# Mutating a nanobody against a Propionibacteriales anti-anti-sigma factor

The target is an anti-anti-sigma factor from Propionibacteriales.

Target sequence: MRDVEVVDRGSHEIVVFLRGDIDDAMEHDLRAALREIALLEEINDLDRVVVDARDVTTMGRAGLCFLLNLERYGEGRFEVDLSALSRPALRALERSHWHHLPVEA

Starting nanobody, numbered sequentially along the chain: QVQLQESGGGLVQPGGSLRLSCAASGSITFALLVGWYRQAPGKQREPVAISNSGGGTYYAEPVKGRFTISRDNAQNKVYLQMNSLKPEDTAVYYCWLLDLGRFTRSWGQGTQVTVSS

The two are predicted to dock like this:
Amino acid sequence: MRDVEVVDRGSHEIVVFLRGDIDDAMEHDLRAALREIALLEEINDLDRVVVDARDVTTMGRAGLCFLLNLERYGEGRFEVDLSALSRPALRALERSHWHHLPVEA
Amino acid sequence: QVQLQESGGGLVQPGGSLRLSCAASGSITFALLVGWYRQAPGKQREPVAISNSGGGTYYAEPVKGRFTISRDNAQNKVYLQMNSLKPEDTAVYYCWLLDLGRFTRSWGQGTQVTVSS
């Protein structure tokens, strides 16, 4: 299973669910999620985006780039909450030193 | 930087139609958002129609059902079809995009639309 879902919770908050194997096969879906978040921010001025990745079984480069892009986009716009990661997702972030990944697509 | 140039504005009678065109100097395939804003005299610039490139669209309430945004990625163009125009649609219309790489907004120079008897 692999899935990304953007849910508008109201009150200027969005939850992004990541589930299963977040690998390069998801590049299109992850880009689409970022585009949806950008549309919602443009229209509604978000305060927070929560990433719920508790059900992630693997986190590959596409998933890491999505998180980096989301953090970059959120600078000066909204808070990104990364407190709900699975152990595999957390380990992938730690191994990648993701703060050093390219910030451009 | 992507440069944007609008065309297709002008003077039109109420009930008429115009099609605005926006030519981009570079690829719009990687834009997060593309769209149209407008600014009437003495008012703030406001969104009119926005496309997220994946099929999601936003239309401001006053234009829903009358305006349609579309795009041609191969020619790097964005369009706004404006039907059933009203005097309150009178404004300068700006093409706009939000860039994926830098998350910055680029604006065109604007094209005047005037709806008057």
């Amino acid at each position: 299973m692999r899935d990304v879902e953007v849910v508008d919770r109201g009150s200027h908050e969005i939850v992004v669910f990541l589930r299963g194997d977040i690998d390069d096969a998801m590049e299109h879906d992850l880009r689409a999620a970022l585009r949806e978040i950008a549309l919602l921010e443009e229209i509604n001025d978000l305060d927070r985006v929560v990433v719920d990745a508790r059900d992630v079984t693997t986190m590959g480069r596409a998933g890491l780039c999505f998180l980096l892009n989301l953090e970059r986009y959120g600078e000066g716009r909204f808070e990104v909450d990364l407190s709900a990661l699975s152990r595999p997702a957390l380990r992938a972030l730690e191994r990648s030193h993701w703060h050093h990944l390219p910030v451009e697509a | 930087q992507v440069q944007l140039q609008e065309s297709g504005g002008g003077l039109v009678q109420p009930g008429g139609s115009l099609r605005l065109s926006c030519a981009a100097s570079g690829s719009i395939t990687f834009a997060l958002l593309v769209g149209w804003y407008r600014q009437a005299p003495g008012k703030q610039r406001e969104p009119v129609a926005i496309s997220n490139s994946g099929g999601g669209t936003y239309y401001a309430e006053p234009v829903k059902g009358r305006f349609t945004i579309s795009r041609d990625n191969a020619q790097n163009k964005v369009y706004l079809q404006m039907n059933s125009l009203k005097p309150e649609d009178t404004a300068v219309y700006y093409c706009w995009l939000l860039d994926l790489g830098r998350f910055t907004r680029s604006w065109g120079q604007g094209t005047q639309v005037t709806v008057s008897s």

All structures and binding changes here are computational predictions, not experimental observations.

## Y58H and F103W

The binder's Y58, in CDR2, rests against target I43. Its F103, in CDR3, lies against target N69, R72 and Y73 and makes a backbone hydrogen bond to R77. If you make Y58H and F103W together, predicted binding drops sharply.

The mutant has no reliable bound structure to inspect. Histidine may cover I43 poorly, or tryptophan may be too bulky, but the two effects cannot be separated. The starting design remains the parent.

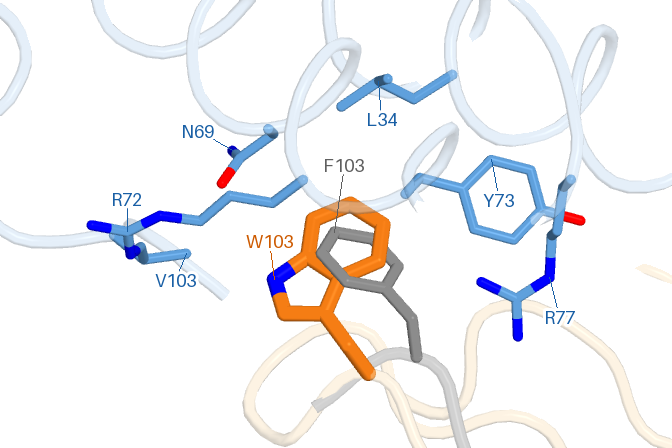
F103W near target N69, R72, Y73 and R77, with the old side chain in gray, the new one in orange and target residues in blue. Only one of the repeated predictions is pictured each time, with dashes for its possible hydrogen bonds; some don't hold up in repeat predictions, and the text doesn't count them.

## I50V

I50V removes one carbon from a CDR2 side chain that touches target L39. Owing to this mutation, the complex is predicted to weaken.

The mutant's placement is uncertain, but valine plausibly falls short of a hydrophobic contact that isoleucine can reach. I50 stays.

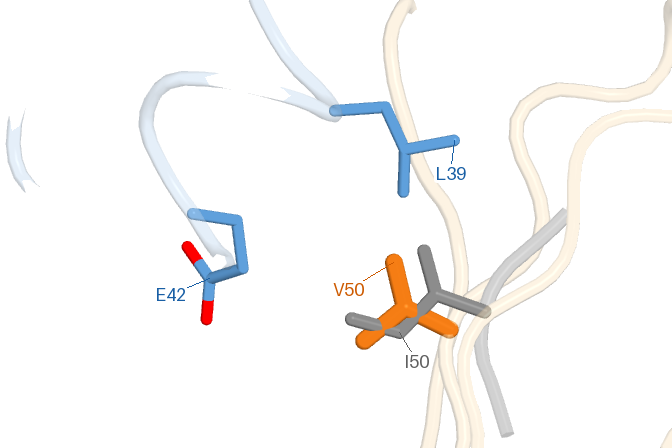
I50V beside target L39 and E42.

## Y58L and L98R

Binder Y58 contacts target I43, while L98 in CDR3 sits against target Y73. As a variant of the parent, Y58L with L98R is predicted to be a much weaker binder.

No dependable complex emerges. Leucine gives up the ring at 58, and arginine brings a positive charge into a hydrophobic contact near target R77. Either could be responsible, and neither is kept.

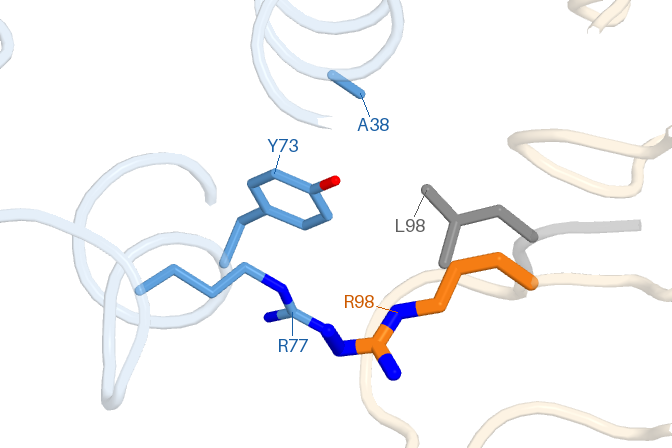
L98R with target A38, Y73 and R77.

## F103N and R105Y

In CDR3, F103 covers target N69, R72 and Y73, and R105 forms a salt bridge with target E42 while sitting close to the like-charged R77. What F103N and R105Y do to computed binding is weaken it greatly.

The new contacts cannot be assigned. Any relief from repulsion by R77 is probably outweighed by losing the salt bridge, the phenyl ring or both. The parent is unchanged.

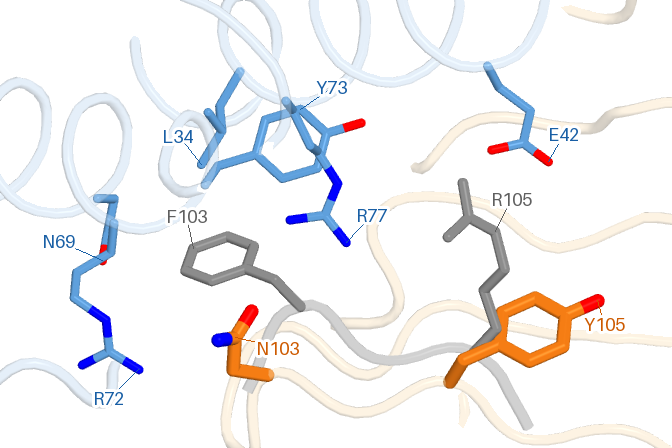
R105Y and F103N, laid onto the parent's pose, with target E42, N69, R72, Y73 and R77.

## L32F and N52T

L32 in CDR1 nestles against L34, R35 and A38 on a target helix, and N52 in CDR2 also touches R35. With L32F and N52T, the modelled complex binds far less tightly than the parent.

The prediction does not settle on a binding geometry. Phenylalanine may crowd the helix, or the branched threonine may fit badly beside R35. Both are dropped.

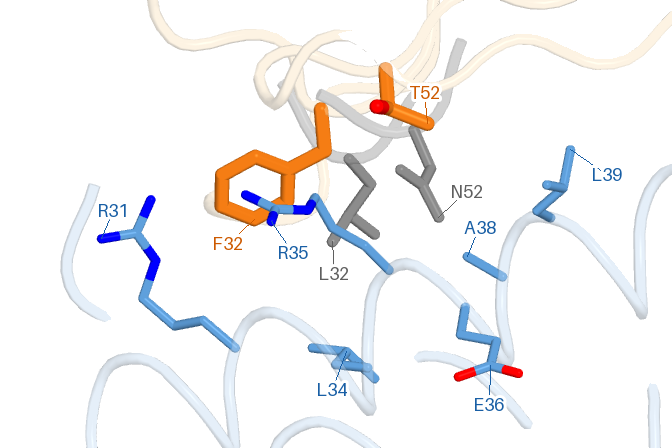
L32F and N52T alongside target R31, L34, R35 and A38.

## G101P

G101P puts a rigid proline into CDR3, where the glycine only grazes target R72. The mutant's predicted grip neither tightens nor loosens appreciably.

Proline makes no persistent contact with the target. The position seems peripheral enough to tolerate the restriction without profiting from it, and the parent keeps G101.

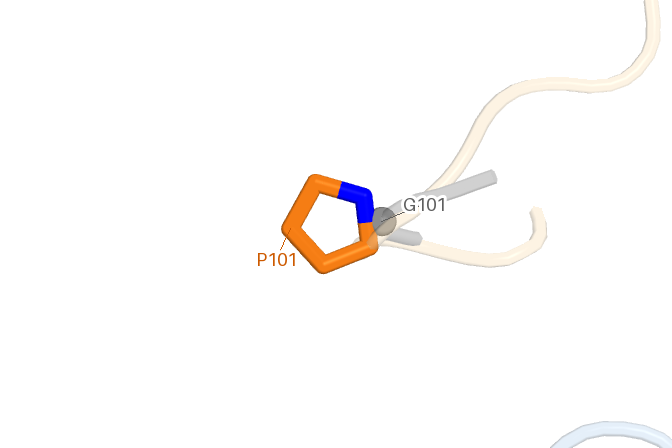
G101P, with no target residue near enough to be drawn.

## L33N

The binder's L33, in CDR1, contacts target A38, L39 and E42. If you make L33N, expected binding goes down steeply.

There is no trustworthy structure for this mutant, but the loss belongs to a single mutation. Asparagine is close to leucine in size, so the likely problem is a polar amide facing the nonpolar A38 and L39. Leucine is retained.

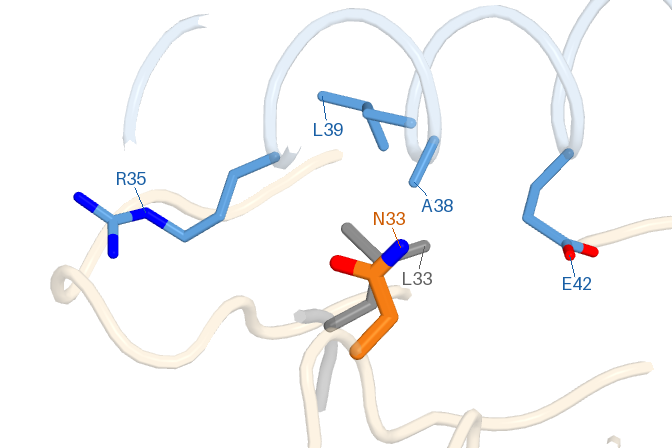
L33N facing target R35, A38, L39 and E42.

## S53E and L100S

S53 in CDR2 lies against target R35, and L100 in CDR3 just brushes target L34. Owing to S53E and L100S, the modelled complex strengthens.

E53 now forms a salt bridge with R35, while S100 lightly touches target R31. The charge pair is the likelier explanation, although removing a little-used hydrophobic side chain could also help, and neither mutation is tested alone. Both are carried forward in the new parent.

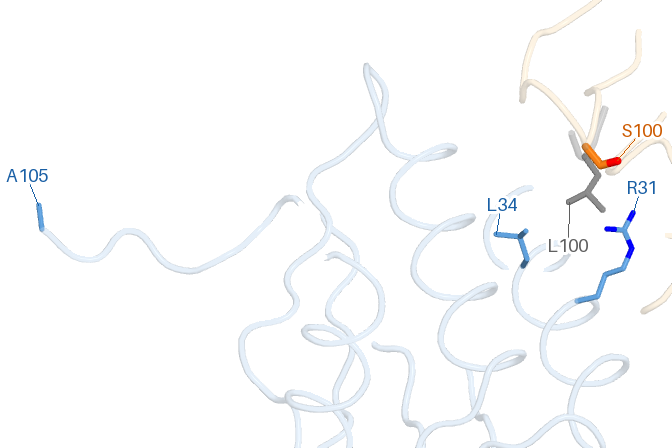
L100S with target R31, L34 and A105.

## L32D

L32D places a carboxylate where the binder's leucine meets target L34, R35 and A38. As a variant of the new parent, it is a weaker binder in the prediction.

D32 holds no lasting contact, even with R35 nearby. Elsewhere, binder F103 loses its contact with target R72 and its backbone hydrogen bond to R77, while binder R105 comes to rest against R77. Position 32 apparently needs hydrophobic fit more than a complementary charge, so L32 stays.

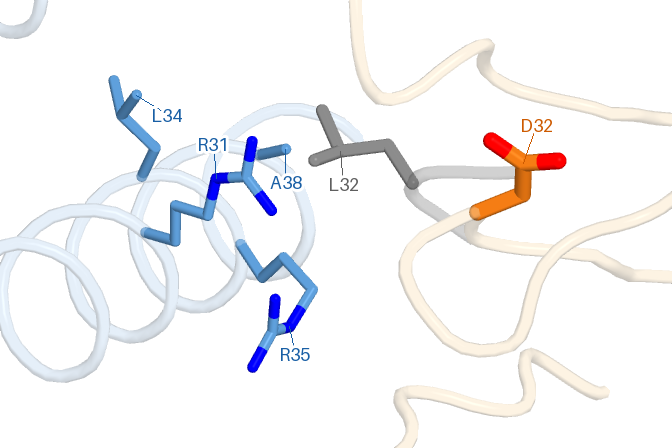
L32D next to target R31, L34, R35 and A38.

## S100K

The parent's S100 makes only a glancing contact with target R31. What S100K does to predicted binding is weaken it.

The lysine finds no stable partner on the target. Repulsion between its positive charge and R31 is a reasonable guess at the cause. Serine is kept.

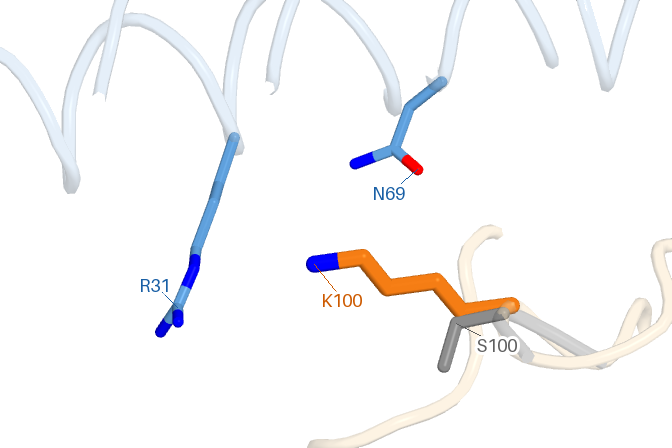
S100K near target R31 and N69.

## Y58R

Y58R replaces the CDR2 ring that leans on target I43. The complex with this mutant is computed to bind much less tightly than the parent.

Its contacts are too uncertain to read. A flexible, charged side chain is probably a poor substitute for a broad ring against isoleucine. That fits the histidine and leucine mutants too, though each of those carries a second mutation. Y58 remains.

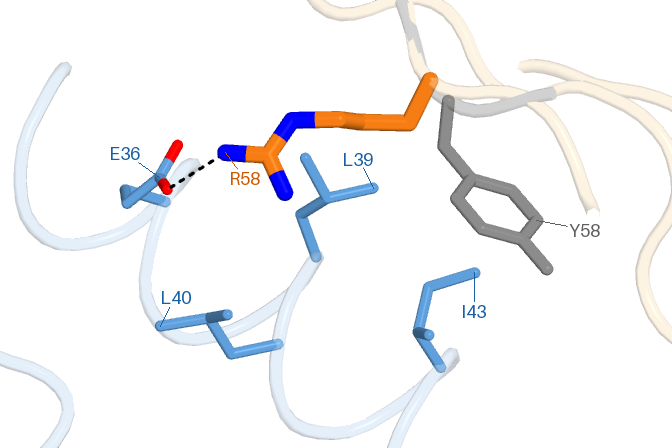
Y58R with target E36, L39, L40 and I43.

## L98Y

L98Y puts an aromatic ring where the CDR3 leucine touches target Y73. The mutant's modelled grip on the target tightens greatly.

Y98 still contacts Y73, and the surrounding interface adjusts. Binder L32 trades target A38 for Y73, and E53 gains packing and a salt bridge with target R31. Meanwhile, binder L33 loses target L39, and F103 loses Y73. The larger ring may fit Y73 better and reseat the neighboring loops, so part of the benefit could be indirect. This mutant becomes the parent.

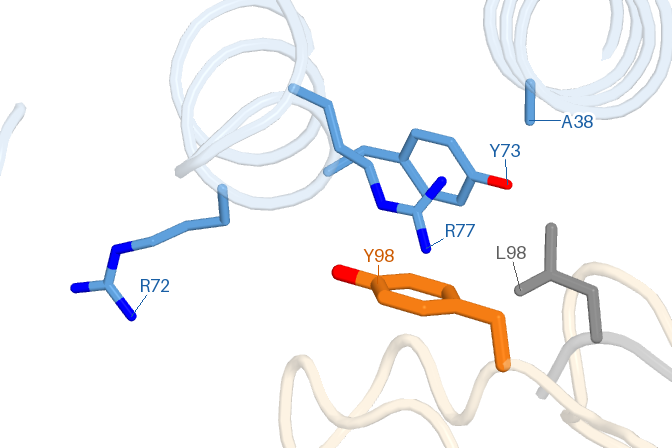
L98Y among target A38, R72, Y73 and R77.

## L32Y and F103I

Binder L32 now touches target L34, R35 and Y73, and binder F103 sits against target L68, N69, R72 and V103. If you make L32Y and F103I, computed binding falls a long way.

No convincing bound arrangement is found. Tyrosine may be too large at 32, as suspected for phenylalanine, or isoleucine may fail to cover the surface under the ring at 103. Neither is adopted.

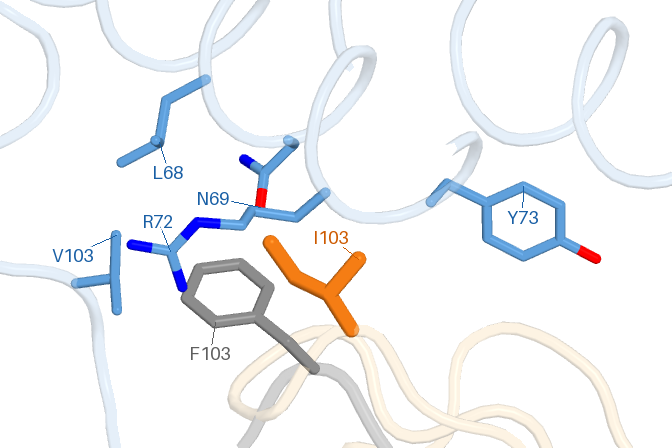
F103I, laid onto the parent's pose, with target L68, N69, R72, Y73 and V103.

## N52D and S100D

In the current parent, N52 touches target R35 and S100 hydrogen-bonds to target R31. Owing to N52D and S100D, the complex is expected to weaken.

D52 still touches R35 but forms no salt bridge. D100 does form one with R31, and adds a backbone hydrogen bond to target N69. Binder F30 gains a backbone hydrogen bond to R31, Y98 a hydrogen bond to N69, and I50 a contact with target E42, while L32 loses target Y73.

These mostly favorable contacts do not explain the result. Stripping water from the new carboxylates may cost more than they return. The parent keeps N52 and S100.

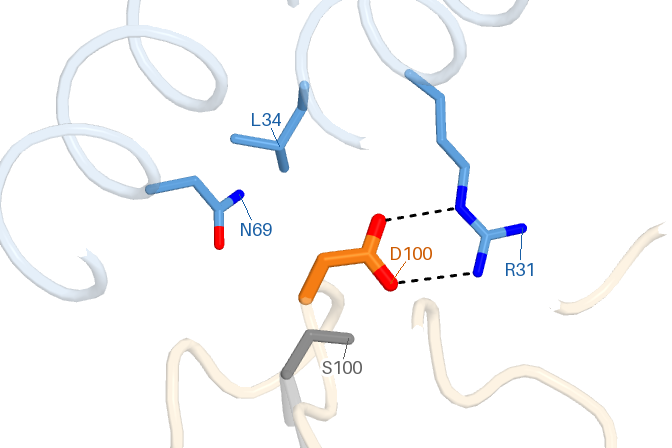
S100D beside target R31, L34 and N69.

## G54I

G54I adds a branched hydrophobic side chain in CDR2, where glycine scarcely reaches target R35. As a variant of the parent, it is predicted to be a stronger binder.

I54 lies against R35, while binder E53 loses its packing against target R31 but keeps the salt bridge. Arginine has a nonpolar stem beneath its charged tip, and isoleucine probably benefits from covering it. G54I joins the parent.

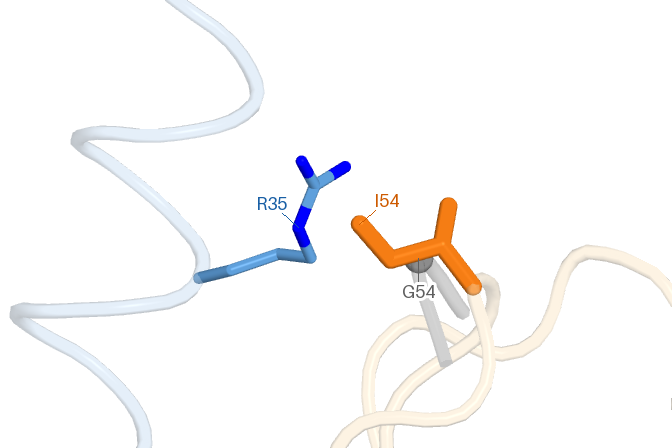
G54I with target R35.

## L32I and Y98F

Binder L32 contacts target L34, R35 and Y73, and binder Y98 also meets Y73. With L32I and Y98F, the complex is predicted to bind far less tightly than the parent.

The mutant cannot be placed reliably on the target. Moving the branch point at 32 may spoil a close fit, or the hydroxyl at 98 may matter more than the parent's contacts suggest. Neither mutation is kept.

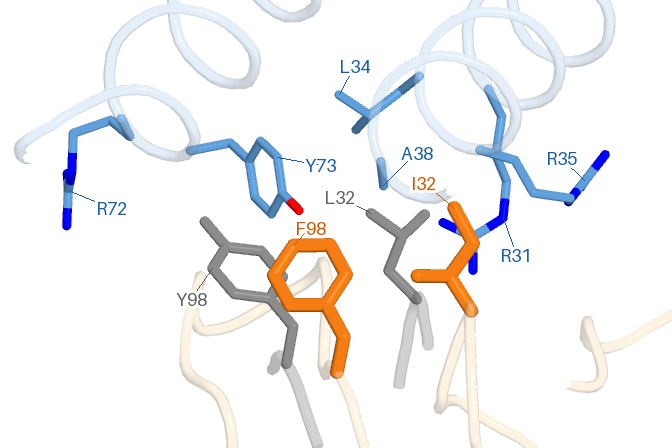
L32I and Y98F with target L34, R35, A38 and Y73.

## The final design and what the target wants

The best design carries S53E, G54I, L98Y and L100S. It has a confidently modelled interface and is predicted to bind far better than the starting nanobody.

Final sequence: QVQLQESGGGLVQPGGSLRLSCAASGSITFALLVGWYRQAPGKQREPVAISNEIGGTYYAEPVKGRFTISRDNAQNKVYLQMNSLKPEDTAVYYCWLYDSGRFTRSWGQGTQVTVSS

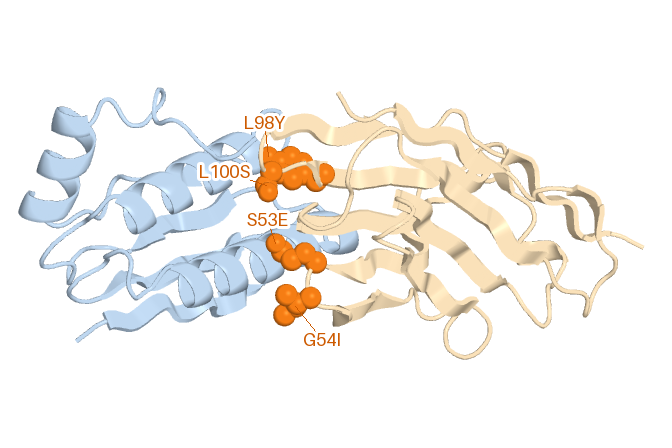
The whole final complex, with the target in pale blue, the binder in pale orange and side chains that differ from the start as orange spheres.

The predictions favor a hydrophobic surface along the target helix from L34 to I43, supplied by binder L32, L33, I50 and Y58. Beside target Y73, they strongly prefer tyrosine to leucine at 98. They also support keeping binder F103 against target L68, N69 and R72, though it is only ever changed alongside another residue. Target E42 is met by a salt bridge from binder R105, a hydrogen bond from Y37 and packing from W96, whose individual contributions are untested.

Around target R31 and R35, the favored combination is glutamate at 53, isoleucine at 54 and small neutral residues at 52 and 100. Avoid lysine at 100, and do not assume that more negative charge helps, since paired aspartates at 52 and 100 lower predicted binding. The predictions also argue against aspartate at 32, asparagine at 33, arginine at 58 and shortening I50 to valine. Even conservative swaps at 32 and 98, made together, carry a large predicted cost.